Side-chain replacements in a minibinder against a Lysinibacillus regulatory protein

The target is a regulatory protein from Lysinibacillus.

Target sequence: MSSNYVNRYLISFNTYMLQPIQHNTKIFTHVIDKHNELIVTRKPLHVLRKSCLSLGTTYEAAKQSAKLFFGNQHKLPIVVAFDYGYPCIFLPTYSPNSIHNIWIGLHAITNIIPTKTGCIITLKNDKEIELPIQYASISKQFVNASMLYKHYMNERKQLSQDAPYHPPF

Starting binder sequence: MKELLKELDDIETVLFVIANALIDYYSILFKLKEENGNNEEIEKYLKKIKEARKFLLKILSKIFKIKEELEKIEQ

Modelled complex:
Amino acid sequence: MSSNYVNRYLISFNTYMLQPIQHNTKIFTHVIDKHNELIVTRKPLHVLRKSCLSLGTTYEAAKQSAKLFFGNQHKLPIVVAFDYGYPCIFLPTYSPNSIHNIWIGLHAITNIIPTKTGCIITLKNDKEIELPIQYASISKQFVNASMLYKHYMNERKQLSQDAPYHPPF
Amino acid sequence: MKELLKELDDIETVLFVIANALIDYYSILFKLKEENGNNEEIEKYLKKIKEARKFLLKILSKIFKIKEELEKIEQ
Repeated sequence: MSSNYVNRYLISFNTYMLQPIQHNTKIFTHVIDKHNELIVTRKPLHVLRKSCLSLGTTYEAAKQSAKLFFGNQHKLPIVVAFDYGYPCIFLPTYSPNSIHNIWIGLHAITNIIPTKTGCIITLKNDKEIELPIQYASISKQFVNASMLYKHYMNERKQLSQDAPYHPPF
Repeated sequence: MKELLKELDDIETVLFVIANALIDYYSILFKLKEENGNNEEIEKYLKKIKEARKFLLKILSKIFKIKEELEKIEQ
């Protein structure tokens, strides 16, 4: 039974989480989506980079933009897309280059609670994911991503006020 | 109306700073609970921190909604 394998996946606001999974000598991505769960035959960073490219930016540009706002940090939240009308932001749990790094959609998180060995994250579909990541670490990443969201919403509003676009009538 | 929206934005920023402090206090109290077992004082403060966190998130949600409504009026 192999109904959940795909070679392409485009991140959206329906995307909740990108988890690395080992498949023989390769790393694939287990995607938790609003509607289903599936496996992409690419590693999580590849899925993220491809989504950025497809939506009009690059992962490197998005990382640099976040770096301008936060300064040098290892775990920067990333805007994958600007074209959805709102910033679609994903936050890392470890360094993006770590084989253990999980990407979580800001929009997908409804709760985070501490446990003895890490934390439990509740997703928008009520699914609970236990992670070996300390509560304070992931919760501060959530706050950082929320501040980035606010920053981009303010930036977009400023541009609209000064030069609104109107289609020809 | 721009100055009211700016003040609400500043309040949101302050609330995020407070959120960071509440995260730290919750983490500390949880560690104390793990180290000391079921202590009535620790559980009392854990309950208070959880309530404060919930209240803070509720305020942030309301401010976001107010900002959206005010932006519609500005048109």

All structures and binding effects described here are computed and, however plausible, have not been measured.

The first variant makes the binder replacements Ala19Tyr, Arg53Glu and Lys54Gln, and is predicted to be advantageous. On the binder's first helix, Ala19 only grazes target Val143, whereas tyrosine packs against both Phe142 and Val143, a hydrophobic patch suited to an aromatic ring. On the second helix, Glu53 keeps the arginine's hydrogen bond to target Tyr135 but gives up those to Asn111 and the Ile112 backbone. Gln54 bonds to Asn111, where the lysine had no lasting partner. Binder Lys50, Leu57 and Phe64 also gain contacts, while Phe16 and Phe30 lose some. No replacement can be credited individually, and all three are carried forward.

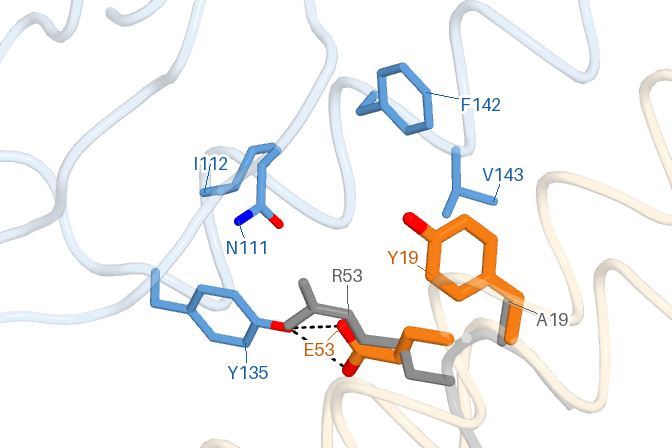
Arg53Glu and Ala19Tyr beside target Asn111, Ile112, Tyr135, Phe142 and Val143, with old side chains in gray, new ones in orange and target residues in blue. Dashes in these pictures mark polar contacts in a single prediction; only those that persist from model to model count as bonds in the text.

Ile49Val, on the second helix, is predicted to be tolerated, scoring about level with the best design so far. Neither side chain makes sustained contact with the target, so removing a methyl group here probably leaves the interface undisturbed. Ile49 stays.

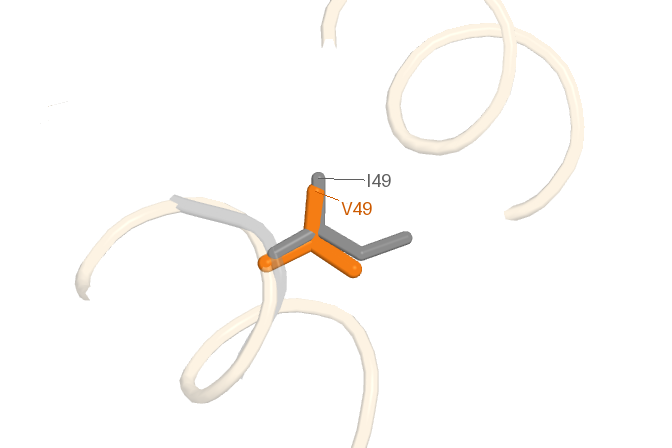
Ile49Val, with no target residue near enough to be drawn.

A variant combining Tyr26Trp, Asn38Ser and Glu68Lys scores below the best design so far. Tryptophan packs on target Pro114 and Tyr135 as the tyrosine did, but binder Phe30, a helical turn away, loses its packing on Pro114 and Thr115. Lys68 lacks the glutamate's hydrogen bond and packing with target Tyr86, and loop position 38 is out of contact in either form. Binder Lys67 also loses its bond to target Asn154. New polar contacts with target Lys140 and Lys150 apparently do not compensate, and the variant is dropped.

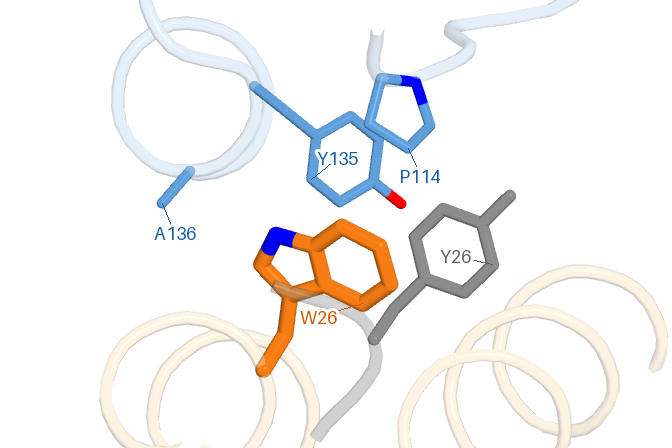
Tyr26Trp with target Pro114, Tyr135 and Ala136.

Tyr26Trp on its own is predicted to be damaging. The larger ring again meets target Pro114 and Tyr135, gaining no new partner, and binder Phe30 again comes away from Pro114 and Thr115. Binder Leu57 also loses target Phe142, although Asp9, Glu12 and Lys50 gain polar contacts. In these surroundings the indole seems to cost neighboring packing without adding much of its own. Tyr26 is retained.

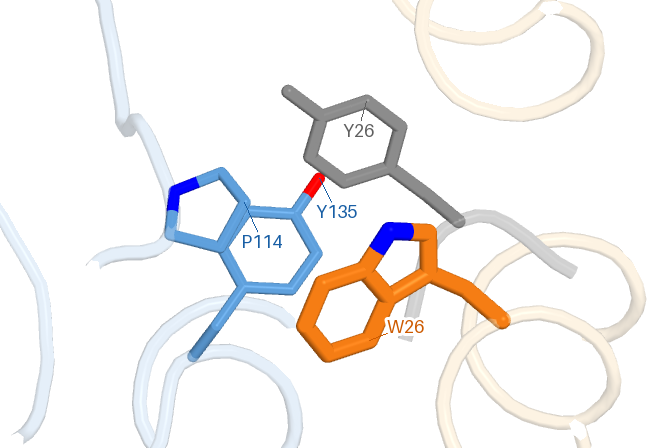
Tyr26Trp with target Pro114 and Tyr135.

Together, Asp9Gly, Ile23Val and Ser27Asp, all on the first helix, score far below the best design so far. No reliable binding arrangement is found, so only the old contacts can be read. Asp9 forms a salt bridge with target Lys150 and a hydrogen bond with Asn154, neither of which glycine can supply. Ile23 packs on target Ala136, Ser139 and Lys140, a surface that valine may cover less fully. Ser27 lies just at the edge of Tyr135 and Ala136, where a charge could be unwelcome. Any of these may matter, and none is kept.

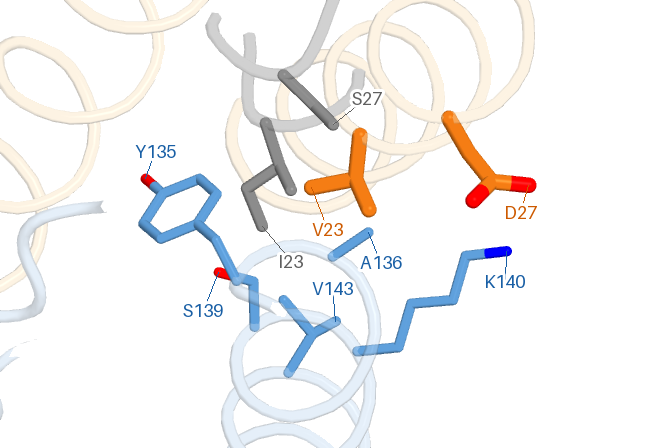
Ile23Val and Ser27Asp with target Tyr135, Ala136, Ser139, Lys140 and Val143.

The combination of Asp24Tyr, Tyr26Val and Glu68Trp is predicted to be severely damaging and is discarded. The model cannot place this binder with confidence. The replacements remove the charge that pairs Asp24 with target Lys140, the ring that lies against Pro114 and Tyr135, and the carboxylate that bonds to Tyr86. These losses fall on both helices, and their shares cannot be separated.

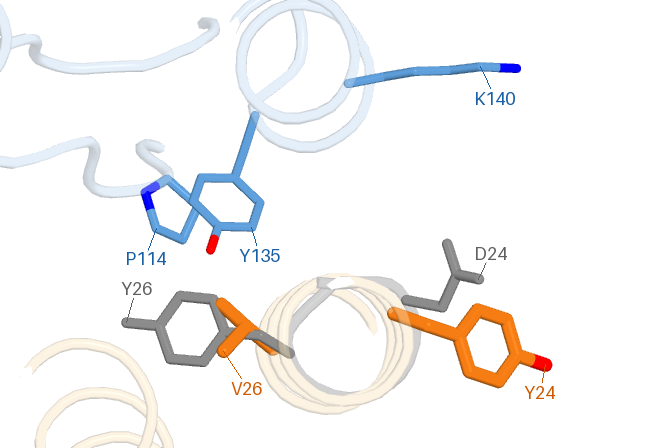
Tyr26Val and Asp24Tyr with target Pro114, Tyr135 and Lys140.

With Glu12Phe, Glu34Arg and Glu68Lys, the binder scores far below the best design so far. Its placement on the target is uncertain. The three glutamates lie against target Lys150, Lys116 and Tyr86, respectively. Removing them and adding two basic side chains makes the binder considerably more positive, which plausibly suits this lysine-bearing surface poorly. The variant is set aside.

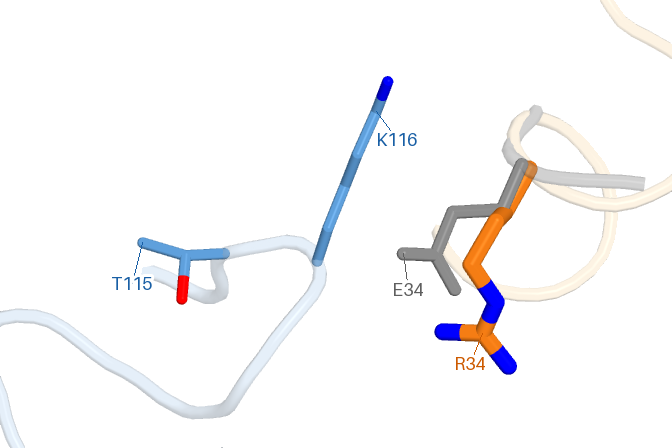
Glu34Arg near target Thr115 and Lys116, with the variant superimposed on the earlier design's pose.

Glu12Asp, Ile23Leu and Lys67Glu are jointly predicted to be highly damaging, and no dependable complex emerges. Aspartate shortens the side chain that rests on target Lys150. Leucine moves the branch point of the one that fits against Ala136, Ser139 and Lys140, and Glu67 reverses the charge of a hydrogen-bond donor to Asn154. The first two changes are chemically conservative, but reach and shape can matter as much as chemical class. None is adopted.

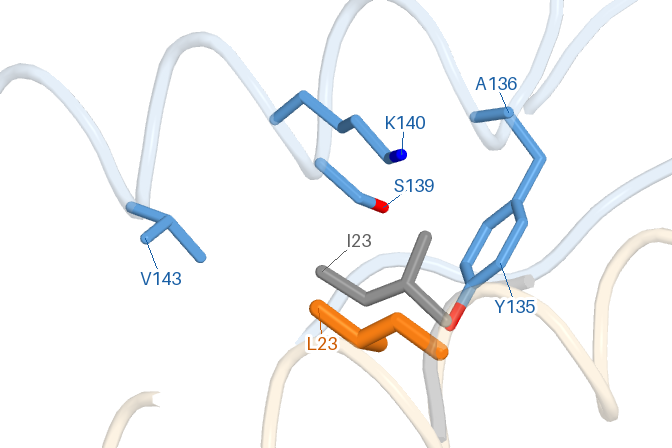
Ile23Leu near target Tyr135, Ala136, Ser139, Lys140 and Val143, with the variant superimposed on the earlier design's pose.

The variant carrying Asp24Asn, Glu34Thr and Phe64His falls far below the best design so far in predicted binding. Neutral Asn24 only brushes target Lys140, with which the aspartate formed a salt bridge, and Thr34 no longer reaches Lys116. His64 preserves the packing on target Tyr149 and adds a hydrogen bond to it. Meanwhile binder Ile23 loses Ala136 and Lys140, and Lys67 loses Asn154. A loosening of the first helix may outweigh the new bond, and the variant is not retained.

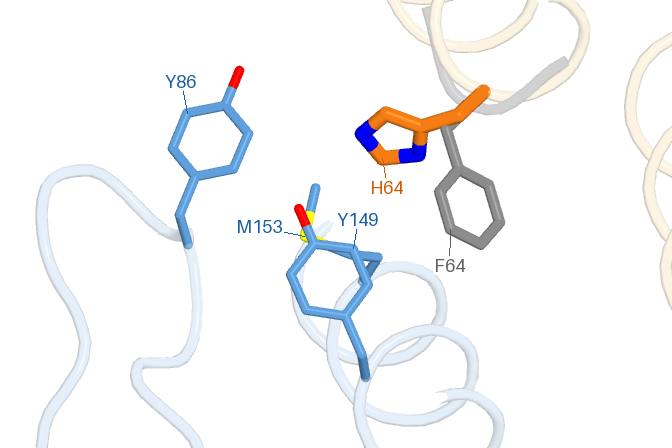
Phe64His with target Tyr86, Tyr149 and Met153.

Combining Tyr26Trp, Lys50Ala and Glu68Lys gives a variant that scores above the best design so far. On the second helix, Lys50 gives up its hydrogen bond to the backbone of target Ile112, and the small alanine packs on Pro114 and Tyr135. Trp26 now lies against Tyr135 and Ala136, while Lys68 loses the contact with Tyr86. The gains and losses elsewhere match those of the earlier variant with Tyr26Trp, Asn38Ser and Glu68Lys, which points to position 50 as the important difference. Removing the long lysine may let the indole and the second helix settle together around Tyr135, although Lys50Ala is not tested alone. All three replacements are carried forward.

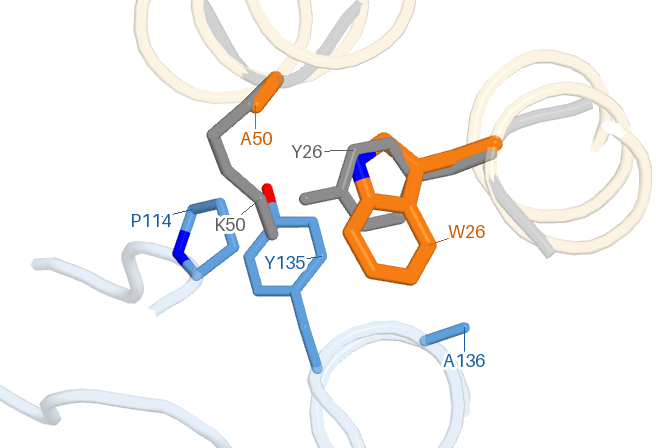
Tyr26Trp and Lys50Ala with target Pro114, Tyr135 and Ala136, with the old binder superimposed on the new pose.

Asp9Gly, Asp24Trp and Glu53Asp in combination are predicted to be strongly damaging. The binder has no well-defined position on the target. Both salt bridges made by the aspartates, to target Lys150 and Lys140, become impossible, and glycine may also weaken the first helix. Asp53 may be too short to bond to and pack on Tyr135 as the glutamate does. The best design so far is unchanged.

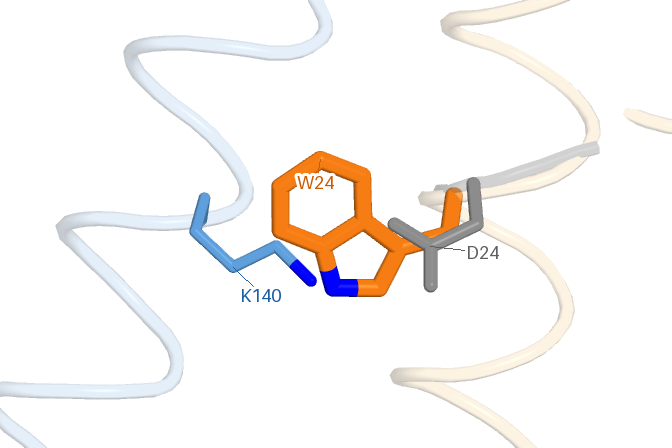
Asp24Trp near target Lys140, with the variant superimposed on the earlier design's pose.

The single replacement Ile23Phe scores far below the best design so far. It is enough by itself to leave the model without a credible complex. Isoleucine sits against Ala136, Ser139 and Lys140 on a target helix, and a rigid ring probably cannot occupy that space without pushing the two helices apart. Since the variants containing valine or leucine here also fare poorly, the site may select for shape as well as hydrophobicity. Ile23 stays.

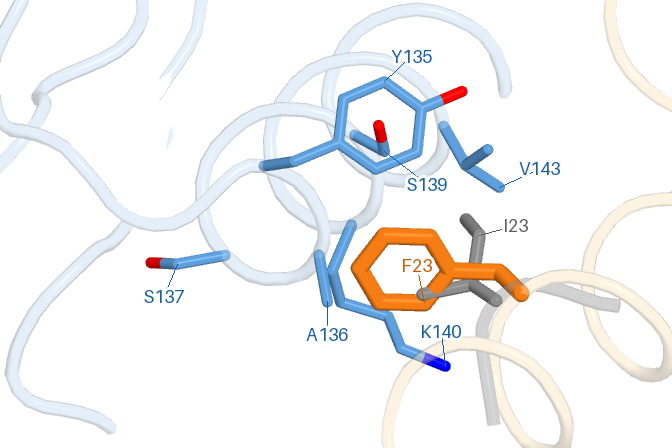
Ile23Phe near target Tyr135, Ala136, Ser139, Lys140 and Val143, with the variant superimposed on the earlier design's pose.

For Glu12Asp, Thr13Pro and Ile23Arg, the predicted effect is severely damaging, with no trustworthy bound structure. Glu12 packs on target Lys150 and forms a salt bridge with it, and Thr13 hydrogen-bonds to the same lysine. Proline removes that hydroxyl and is likely to distort the first helix, while arginine brings a long, positive side chain into the close-fitting site beside target Lys140. The cause cannot be narrowed further, and the variant is discarded.

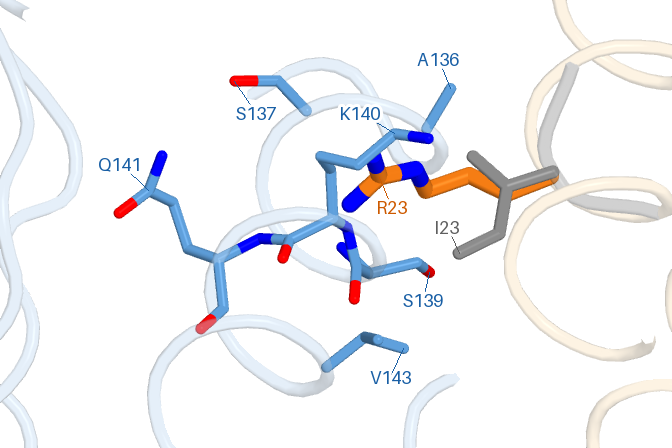
Ile23Arg near target Ala136, Ser139, Lys140 and Val143, with the variant superimposed on the earlier design's pose.

Leu57Met, alone on the second helix, is predicted to be advantageous. Leucine packs on target Asn111 and Phe142, and methionine keeps both while extending to Ile109 and Ile112. Its flexible, unbranched chain appears to follow the largely hydrophobic surface where a target strand meets a helix. Binder Lys68 also comes to rest on target Tyr86. Asp9 loses a backbone hydrogen bond and Glu12 its salt bridge, both with Lys150, and Ile23 slips off Lys140, but the wider packing seems to count for more. Met57 is carried forward.

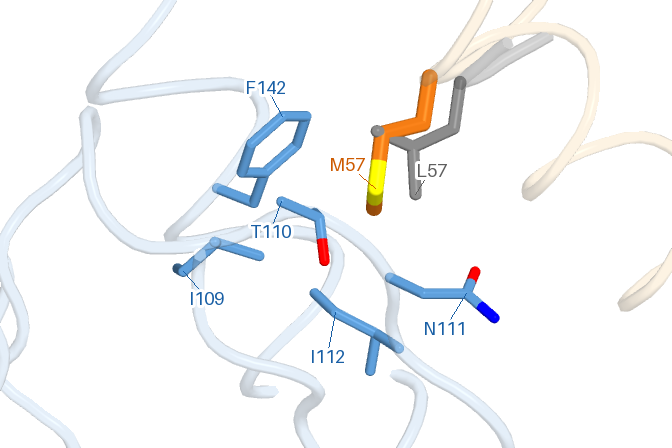
Leu57Met with target Ile109, Thr110, Asn111, Ile112 and Phe142.

A variant with Tyr19Phe, Phe30Asn and Met57Tyr scores far below the best design so far. Phe19 keeps the packing on target Phe142 and Val143, and position 30 gives up only a marginal contact with Gln134. Tyr57 touches Ile112 and Phe142 but loses Ile109 and Asn111, while binder Ala50 loses Tyr135 and Lys68 loses Tyr86. The contacts with Lys150 and Lys140 that disappeared with Leu57Met return, to no net benefit. A poor fit of the stiff ring at 57 is a reasonable but unisolated explanation, and none of the replacements is kept.

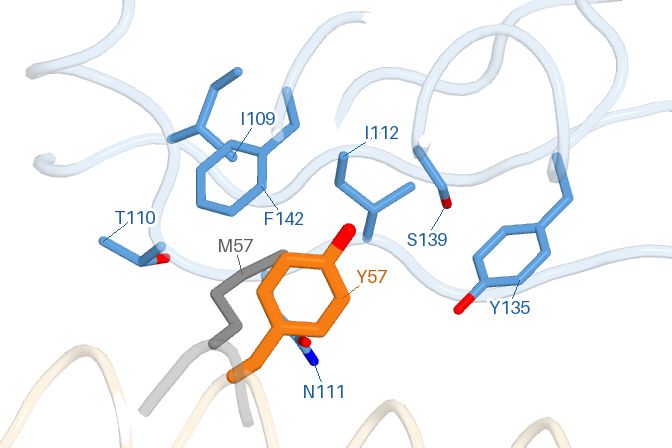
Met57Tyr with target Ile109, Asn111, Ile112, Tyr135 and Phe142.

Asp9Gln, Glu12Leu and Ala50Leu are together predicted to be highly damaging. The binder is modelled in a different pose. Positions 9 and 12 leave target Lys150, with Gln9 now skimming the region around Asn111 and Tyr135 and Leu12 packing on Phe142. Leu50 has no stable contact, whereas alanine rested on Pro114 and Tyr135. Losing the acidic pair and adding bulk at 50 could each disfavor the original arrangement. The variant is dropped.

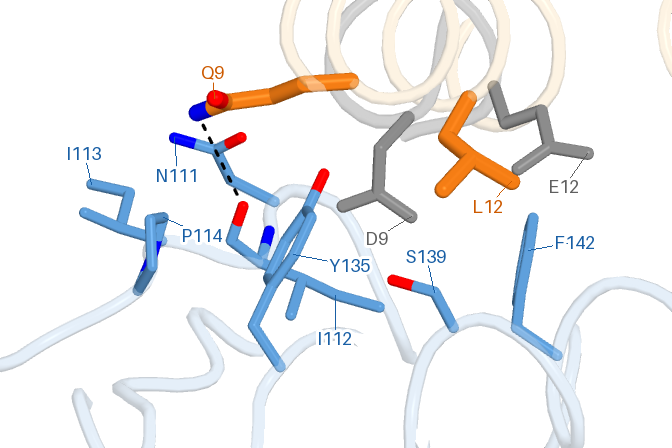
Asp9Gln and Glu12Leu with target Asn111, Ile112, Pro114, Tyr135 and Phe142, with the old binder superimposed on the new pose.

The second-helix replacements Glu53Trp, Gln54Ala and Lys68Leu score far below the best design so far. The bound arrangement is again unresolved. Tryptophan puts a bulky ring where Glu53 bonds to and packs on target Tyr135. Alanine cannot reproduce the hydrogen bond from Gln54 to the Ile112 backbone and is unlikely to reach Ile113, and leucine alters the side chain resting on Tyr86. These replacements are not adopted.

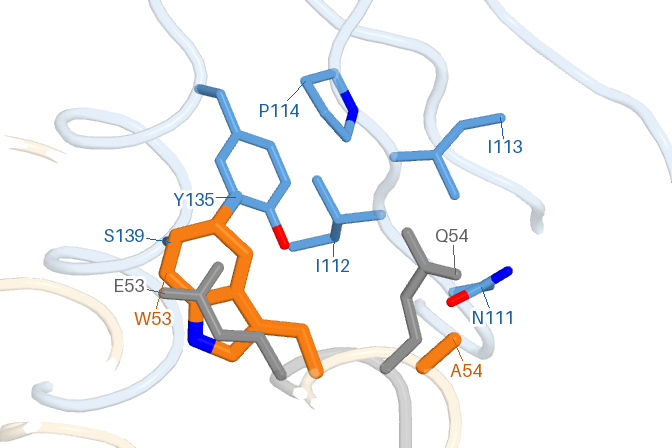
Gln54Ala and Glu53Trp with target Asn111, Ile112, Ile113, Pro114 and Tyr135.

The best design overall is the Leu57Met variant, which also carries Ala19Tyr, Tyr26Trp, Lys50Ala, Arg53Glu, Lys54Gln and Glu68Lys. Its predicted binding is far better than that of the starting binder, and its interface is modelled with confidence.

Final binder sequence: MKELLKELDDIETVLFVIYNALIDYWSILFKLKEENGNNEEIEKYLKKIAEAEQFLMKILSKIFKIKKELEKIEQ

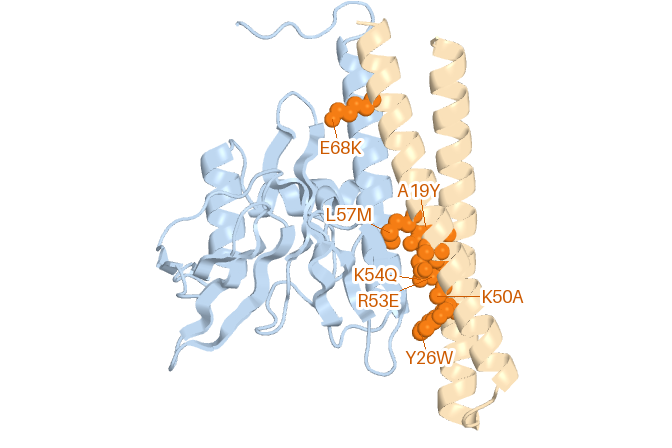
The whole final complex, with the target in pale blue, the binder in pale orange and the side chains that differ from the start as orange spheres.

Against this target, the predictions favor two helices with closely fitted hydrophobic side chains and polar partners around them. The first helix places aromatic rings at 16 and 19, against target Ser146, Met147, Lys150, Phe142 and Val143, and isoleucine at 23, against Ala136, Ser139 and Val143. Tryptophan at 26 is favored only in the design that also has alanine at 50, where both pack on target Pro114 and Tyr135. The second helix supplies flexible methionine at 57 for the patch around target Ile109, Ile112 and Phe142, and phenylalanine at 64 for Tyr149. Binder Glu53 and Gln54 hydrogen-bond to Tyr135 and the Ile112 backbone, Asp9, Glu12 and Thr13 surround target Lys150, Asn20 bonds to Lys140, and Glu71 pairs with Arg156.

The predictions most clearly disfavor phenylalanine at binder position 23, and tryptophan at 26 without accompanying changes. On the weaker evidence of combined replacements, they also argue against other side chains at 23, removal of the acids at 9, 12 and 24, glycine or proline within the first helix, leucine at 50, and large rings at 53 or 57.